Scientist: The target is a SPOR domain-containing protein from Candidatus Woesearchaeota, possibly just one domain of it. The site spans several strands, nearby loops and a little helical surface, and the binder is a nanobody.

Target sequence: MTGLEKIVKGEFFIRFDEGMLKEEQARELLESAGIEIIYHYITGVYQVKVPEKDYDSAFSKLEEMKEKKYIKSIEPVYRTNAF

Starting nanobody: QVKLEESGGGLVQAGGSLRLSCAASGSILSLNLIGWFRQAPGKEREFVADIFTGTGRKYYADSVKGRFTIYRDNYKNTVYLQMNSLKPEDTAVYYCNAFSVDTVEDYWGQGTQVTVSS

Structure prediction before any mutation:
């Protein structure tokens, strides 16, 4: 763990399987779960923000998507210096 | 201003190995997702591998899985791509890319040529 205060609360990287979902579908699923899209990276990775009031519903939806193999990984966002 | 500098490309026989380096310099920005892409003549640029600097989680394209390894050296601000068991189809210009949550932008290096002869 590289720093207690370095995690950006409520922000995650979500990697979708680009073979299973197109960009528009991934955006629709995230938005329908109340998840704000900050940035779409070129490999199907999204930087997202989950408002605290929506944690339960958003994380339930994310787990559903992961069980269906739409999502390959969910990672916390950290603020760190360069590599 | 973040600068990414690739090195380690060259000519190698099939079955050989090369190690590419991507060194970051300049800014104190967070570089959160760092990876390698490649582009062969007449083809689209394709993903090769990346690493999340926060967790160390790595991902690979199916075509390189088991042959290539991405890893980082925290002391040198450098990410490496170890390429083993090289094939002629690995011939391409390899580009380093890094994404920063601080600027909400990604950054590209200039590329390094890898040529694998039969």
């Amino acid at each position: 763990m590289t720093g207690l205060e370095k995690i950006v609360k409520g922000e995650f990287f979500i990697r979708f399987d680009e073979g299973m979902l197109k960009e528009e579908q991934a955006r629709e699923l995230l938005e329908s779960a109340g998840i704000e899209i900050i940035y779409h990276y070129i490999t199907g990775v999204y930087q997202v923000k989950v408002p605290e009031k929506d944690y339960d519903s958003a994380f339930s939806k994310l787990e559903e998507m992961k069980e269906k193999k739409y999502i390959k990984s969910i990672e916390p966002v950290y603020r760190t210096n360069a590599f | 201003q973040v600068k990414l500098e690739e090195s380690g490309g060259g000519l190698v026989q099939a079955g050989g190995s090369l190690r590419l380096s991507c060194a970051a310099s300049g800014s104190i920005l967070s570089l959160n997702l760092i990876g390698w892409f490649r582009q062969a003549p007449g083809k689209e640029r394709e993903f090769v591998a990346d690493i999340f600097t926060g967790t160390g989680r790595k991902y690979y394209a199916d075509s390189v899985k088991g042959r290539f390894t991405i890893y980082r050296d925290n002391y040198k601000n450098t990410v490496y791509l170890q390429m083993n068991s090289l094939k002629p189809e690995d011939t391409a210009v390899y580009y380093c890319n890094a994404f920063s949550v601080d600027t909400v932008e990604d950054y590209w290096g200039q590329g390094t040529q890898v040529t694998v002869s039969s």

Colleague: All structures and outcomes here are computed predictions, plausible but untested by experiment. Numbering runs sequentially along each chain, without an antibody scheme. Each candidate alters the baseline, meaning the best nanobody so far.

Scientist: What does p.Arg57Leu do in CDR2?

Colleague: It leaves predicted binding about the same, so the baseline stays. The arginine forms a salt bridge with target Glu75, while leucine simply rests against that residue. The charge pair seems dispensable, perhaps because its attraction barely repays the cost of shedding water.

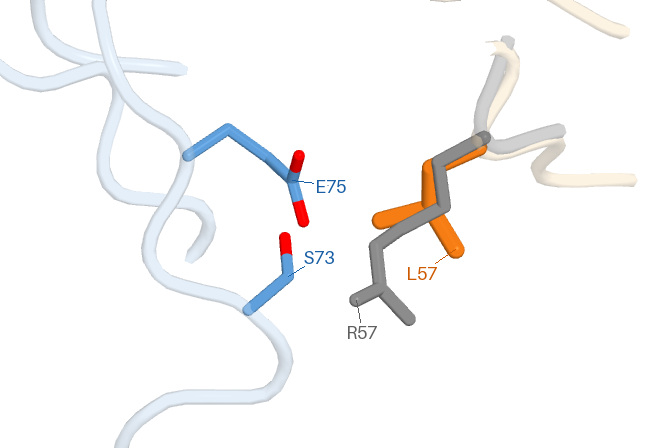
The p.Arg57Leu substitution, with the old side chain gray, the new one orange, and target Ser73 and Glu75 blue. Only one of the repeated predictions is pictured each time, with dashes for its possible hydrogen bonds; the text follows the consensus of the predictions, so the two can differ.

Scientist: And p.Asn32Ser, in CDR1?

Colleague: That is predicted to impair binding. Both residues touch target Phe13 and hydrogen-bond to the backbone of target Tyr78, so the local contacts don't explain it. Farther off, binder Tyr59 loses its hold on target Lys72, which may contribute.

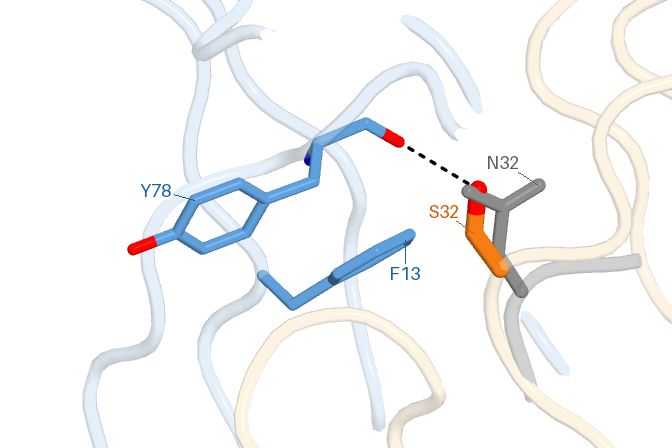
The p.Asn32Ser substitution beside target Phe13 and Tyr78.

Scientist: How about p.Leu29Ser and p.Leu33Pro in CDR1, with p.Asp102Asn in CDR3?

Colleague: The candidate is far inferior by the score and cannot be placed reliably on the target. In the baseline, Leu29 makes a backbone hydrogen bond with target Ala82, Leu33 lies against target Tyr41 and Val45, and Asp102 pairs with target Arg79. Proline might distort the backbone, but its effect isn't isolated.

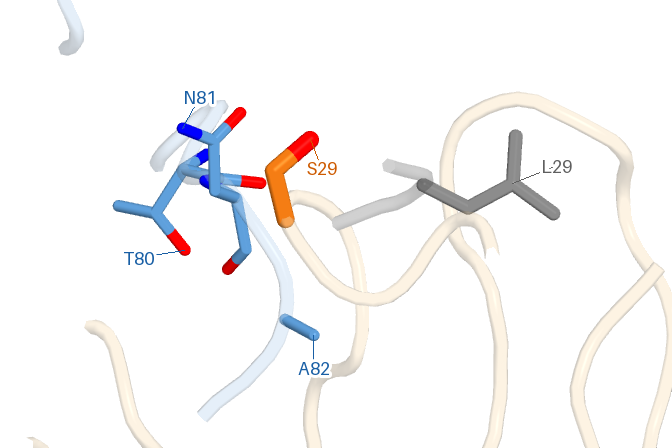
The p.Leu29Ser substitution, laid onto the baseline's pose, near target Thr80, Asn81 and Ala82.

Scientist: What about p.Leu29Phe alone?

Colleague: It is inferior by the score. The backbone hydrogen bond to target Ala82 disappears, and phenylalanine only grazes that loop, apparently offering little in exchange. Binder Tyr59 also lets go of target Lys72.

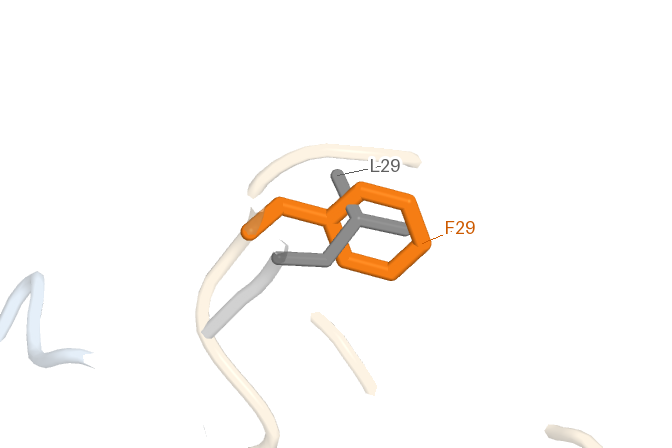
The p.Leu29Phe substitution, with no target residue near enough to draw.

Scientist: Suppose we combine p.Leu31Trp, p.Arg57Leu and p.Glu105Ser, one in each CDR?

Colleague: Together they are predicted to improve binding, and all three enter the baseline. The pose shifts, and binder Thr53 gains a hydrogen bond to target Tyr78. Position 31 trades packing on target Phe83 for a light touch on Tyr78 and Thr80. Leu57 meets target Glu75 without the salt bridge, and position 105 has no steady contact before or after. No single substitution can take the credit.

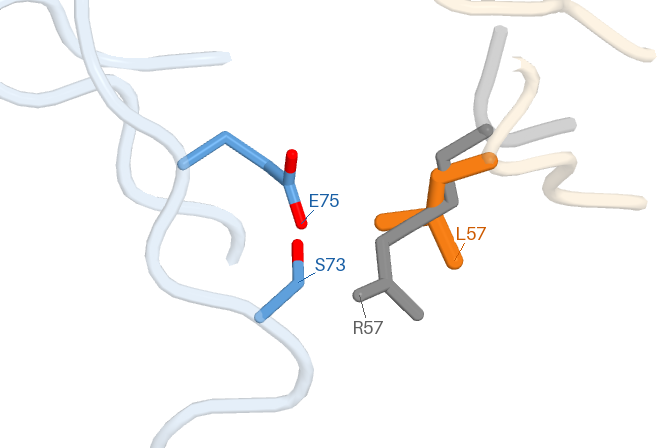
The p.Arg57Leu substitution beside target Ser73 and Glu75.

Scientist: What happens with p.Gly54Trp in CDR2?

Colleague: This candidate is superior by the score and becomes the baseline. Glycine offers only a backbone hydrogen bond to target Tyr78, whereas tryptophan spreads across target Gly3, Lys6, Tyr78 and Phe83. The surface buried by its broad ring probably outweighs the polar contacts lost, including the salt bridge from binder Asp102 to target Arg79.

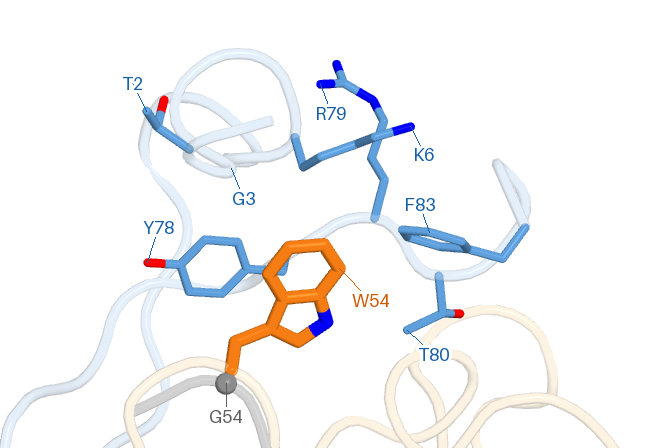
The p.Gly54Trp substitution among target Gly3, Lys6, Tyr78 and Phe83.

Scientist: Back in CDR1, what does p.Asn32Arg do?

Colleague: It is predicted to impair binding severely. Arginine hydrogen-bonds to target Tyr41 and Gln47 but gives up asparagine's bond to the target's Tyr78 backbone. The pose shifts, and binder Phe52 and Thr55 lose target Glu75. The long side chain seems to fit only at its neighbours' expense.

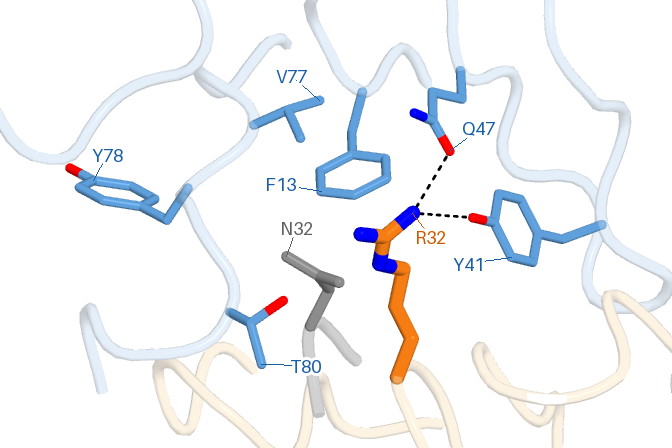
The p.Asn32Arg substitution with target Phe13, Tyr41, Gln47 and Tyr78.

Scientist: And p.Ser30Thr, p.Tyr59Ile and p.Ser105Arg, across the three CDRs?

Colleague: By the score, that set is far inferior. Binder Tyr59 lies against target Arg15 and Lys72, while isoleucine hardly reaches the surface. Binder Thr30 gains a backbone hydrogen bond to target Thr80, and position 105 stays marginal. Losing the ring may matter, though packing on target Ile42 and Thr43 also thins, and the causes can't be separated.

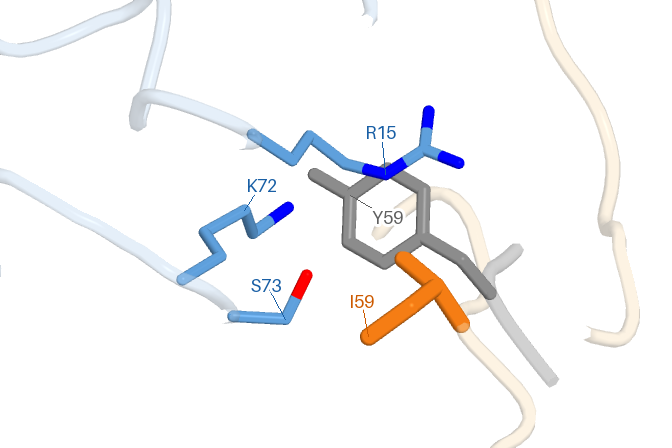
The p.Tyr59Ile substitution near target Arg15, Lys72 and Ser73.

Scientist: How does p.Phe99Tyr fare in CDR3?

Colleague: It is about level by the score and isn't kept. The ring still meets target Phe13 and Tyr41, adding contact with Tyr39 and a hydrogen bond to Gln47. However, binder Val101 loses target Phe13 and Gln47, so gains and losses may cancel.

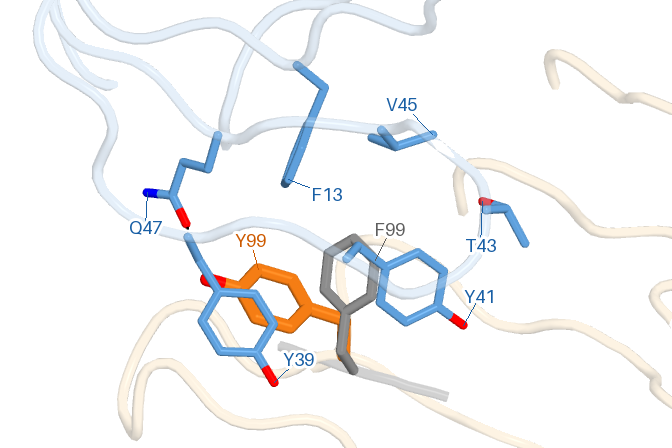
The p.Phe99Tyr substitution with target Phe13, Tyr39, Tyr41 and Gln47.

Scientist: What about p.Trp31Phe in CDR1?

Colleague: Predicted binding is essentially unchanged, and tryptophan stays. Either ring merely brushes target Thr80, which suggests that the interface depends little on which one is present.

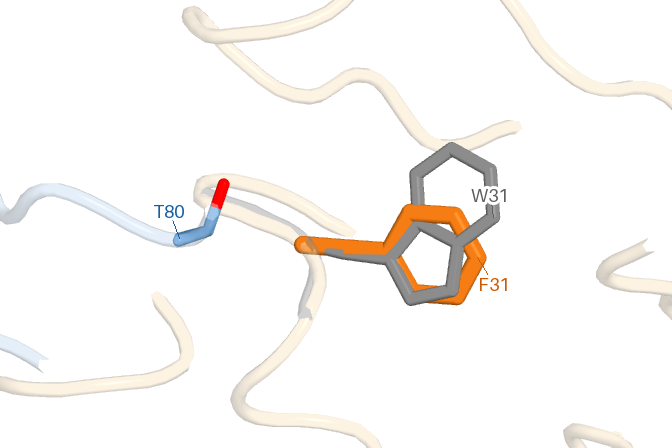
The p.Trp31Phe substitution beside target Thr80.

Scientist: And p.Trp31Phe together with p.Leu33Pro and p.Leu57Arg?

Colleague: That combination is predicted to impair binding greatly. No dependable pose emerges to compare with the baseline, where Leu33 touches target Thr43 and Leu57 touches target Glu75. Proline is a reasonable suspect, since it restricts the backbone and lacks an amide hydrogen. Both candidates containing it fare badly, but both carry other substitutions.

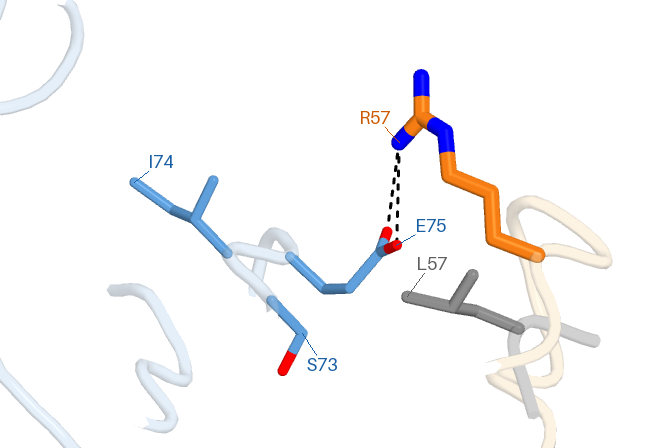
The p.Leu57Arg substitution near target Ser73, Ile74 and Glu75.

Scientist: What does p.Phe99Ser do?

Colleague: It comes out inferior by the score. Serine keeps contact with target Tyr41 but not Phe13. A small polar side chain is probably a poor partner for this aromatic patch.

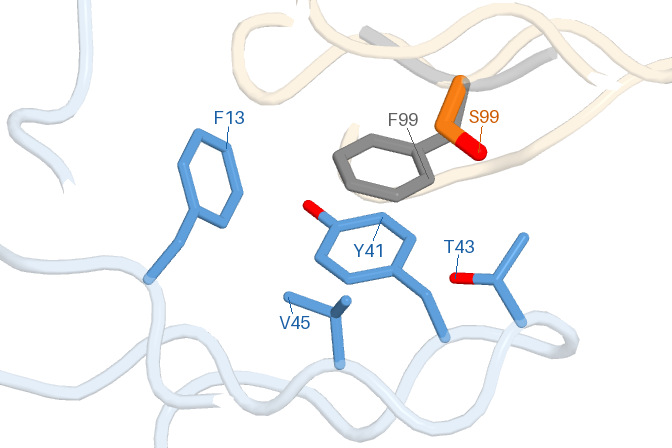
The p.Phe99Ser substitution with target Phe13, Tyr41, Thr43 and Val45.

Scientist: Suppose p.Asp50Thr in CDR2 joins p.Ser100Val and p.Val101Thr in CDR3?

Colleague: The result is far inferior by the score, and its placement is uncertain. In the baseline, Asp50 forms a salt bridge with target Arg15, Ser100 makes only glancing contacts, and Val101 sits against target Phe13, Gln47 and Val77. Removing the charge or putting a hydroxyl into that packing could each be costly.

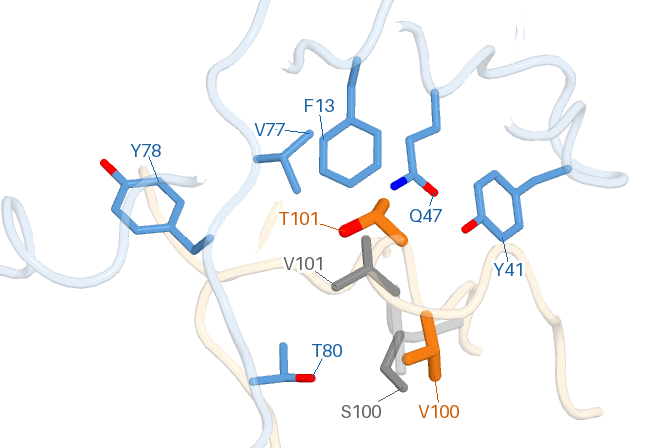
The p.Val101Thr and p.Ser100Val substitutions, laid onto the baseline's pose, near target Phe13, Tyr41, Gln47, Val77 and Thr80.

Scientist: How about p.Leu33His in CDR1, with p.Phe52Arg and p.Tyr59Phe in CDR2?

Colleague: They are predicted to impair binding sharply, leaving no trustworthy pose. Three packing residues change at once: Leu33 on target Thr43, Phe52 on target Phe13 and Glu75, and Tyr59 on target Arg15 and Lys72. Making the first two polar may spoil the fit, though the blame can't be assigned.

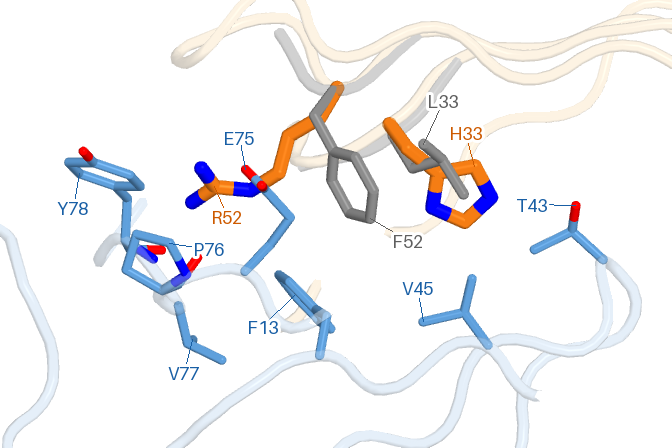
The p.Phe52Arg and p.Leu33His substitutions, laid onto the baseline's pose, near target Phe13, Thr43, Val45 and Glu75.

Scientist: What happens with p.Asp106Leu in CDR3?

Colleague: This one is inferior by the score. Leucine still touches target Ile42, but its side chain cannot make aspartate's hydrogen bond to that residue's backbone. A restored salt bridge between binder Asp102 and target Arg79 apparently doesn't compensate.

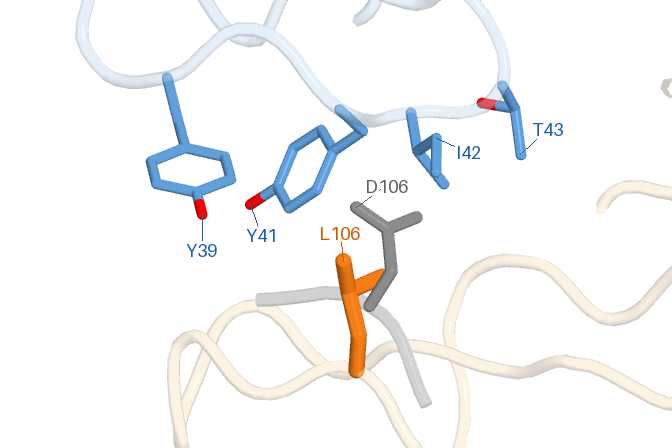
The p.Asp106Leu substitution beside target Tyr39, Tyr41, Ile42 and Thr43.

Scientist: And p.Asp102His, in the same loop?

Colleague: It is predicted to impair binding. Aspartate hydrogen-bonds to target Thr80 and the backbone of Asn81, whereas histidine only leans on target Arg79 and Thr80. This target loop seems to prefer a compact hydrogen-bond acceptor.

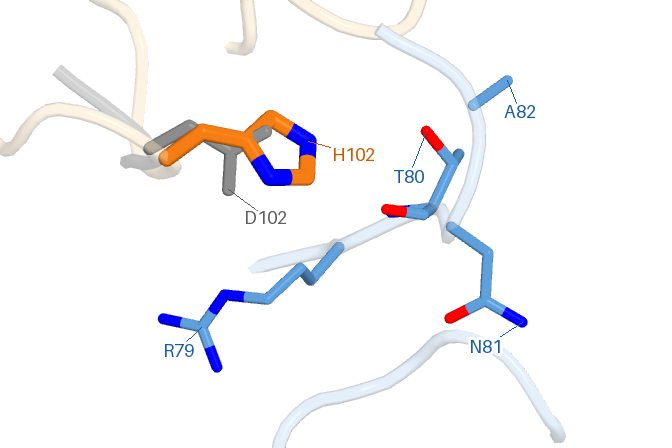
The p.Asp102His substitution with target Arg79, Thr80, Asn81 and Ala82.

Scientist: What does the reversal p.Leu57Arg do alone?

Colleague: By the score, it is inferior. Arginine keeps the packing on target Glu75 and regains the salt bridge, so the contacts don't explain the drop. The two residues are level in the starting nanobody, so the preference seems to depend on context, and in neither setting does the bridge bring a net advantage.

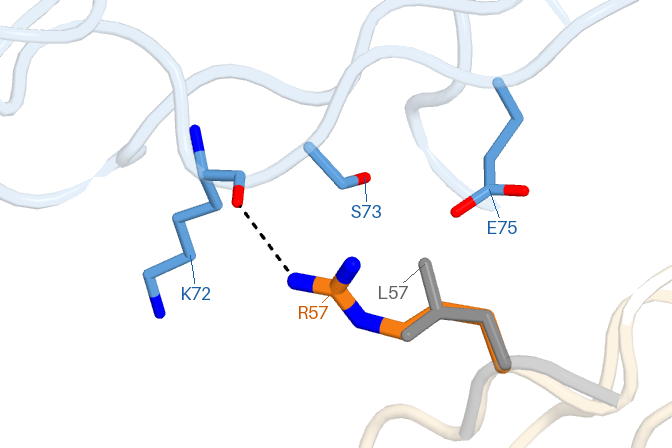
The p.Leu57Arg substitution near target Lys72, Ser73 and Glu75.

Scientist: How does p.Phe52Tyr fare in CDR2?

Colleague: It is predicted to impair binding greatly. The ring stays on target Phe13 and Glu75 and adds a hydrogen bond to Arg15, while binder Leu33 loses target Thr43. That hardly explains so large an effect. Possibly the hydroxyl is costly to bury beside the salt bridge between binder Asp50 and target Arg15.

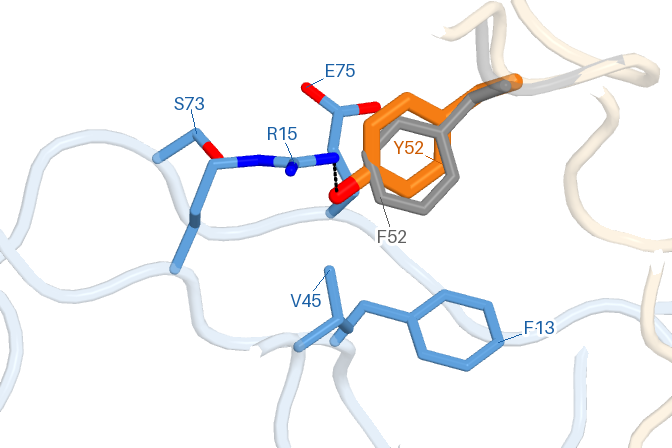
The p.Phe52Tyr substitution with target Phe13, Arg15 and Glu75.

Scientist: What about p.Phe99Val?

Colleague: Valine is predicted to improve binding and joins the baseline. It keeps target Tyr41 and gives up Phe13, while binder Asn32 gains packing on target Tyr78 and binder Leu33 on target Val45. Serine has the same direct contact yet does worse, and tyrosine changes little, so the position probably suits something both compact and nonpolar.

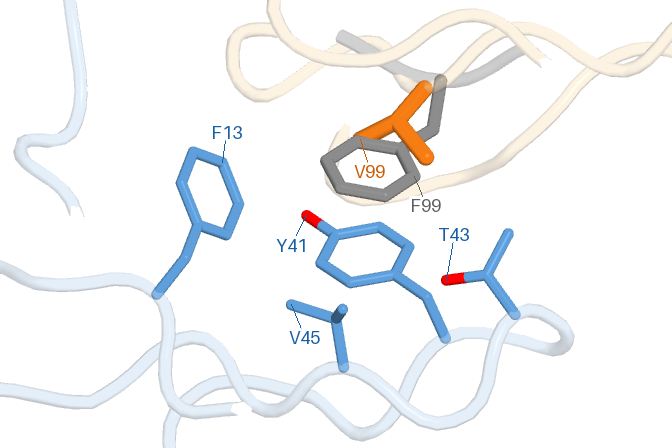
The p.Phe99Val substitution with target Phe13, Tyr41, Thr43 and Val45.

Scientist: Which design is best overall?

Colleague: The one carrying p.Leu31Trp, p.Gly54Trp, p.Arg57Leu, p.Phe99Val and p.Glu105Ser. It is far superior to the start by the score, and its interface is predicted with confidence.

Final nanobody: QVKLEESGGGLVQAGGSLRLSCAASGSILSWNLIGWFRQAPGKEREFVADIFTWTGLKYYADSVKGRFTIYRDNYKNTVYLQMNSLKPEDTAVYYCNAVSVDTVSDYWGQGTQVTVSS

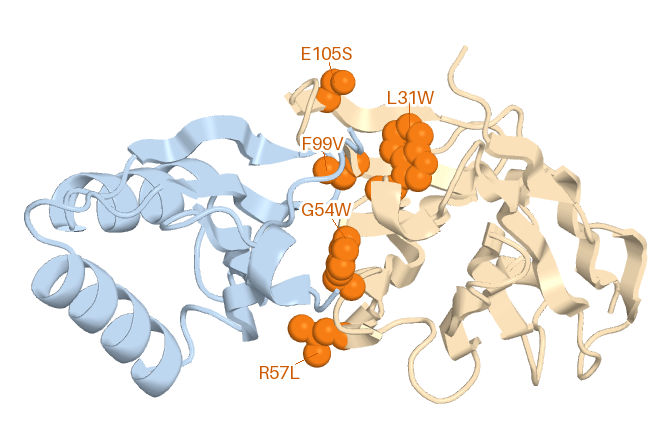
The whole final complex, with the target pale blue, the binder pale orange and side chains that differ from the start as orange spheres.

Scientist: So what does this target want from a binder?

Colleague: The predictions favor nonpolar side chains sized to their places. The clearest are binder Trp54, spanning target Gly3, Lys6 and Tyr78, and the compact Val99 on target Tyr41. Binder Phe52 and Val101 cover target Phe13, Leu57 rests on target Glu75, and Tyr59 lies along target Arg15 and Lys72. Binder Leu33 and framework Phe37 and Trp108 cover the patch around target Ile42 and Thr43.

They also favor keeping short polar side chains on the binder: Asn32 for the target's Tyr78 backbone, Asp102 for target Thr80, and aspartate over leucine at 106. Binder Asp50 pairs with target Arg15, though no candidate tests it alone.

The predictions argue against serine or arginine at binder position 32, tyrosine at 52, serine at 99, phenylalanine at 29 and, less certainly, proline at 33. An extra hydrogen bond or salt bridge is no guarantee of better predicted binding here, since several candidates gain one and still fall behind.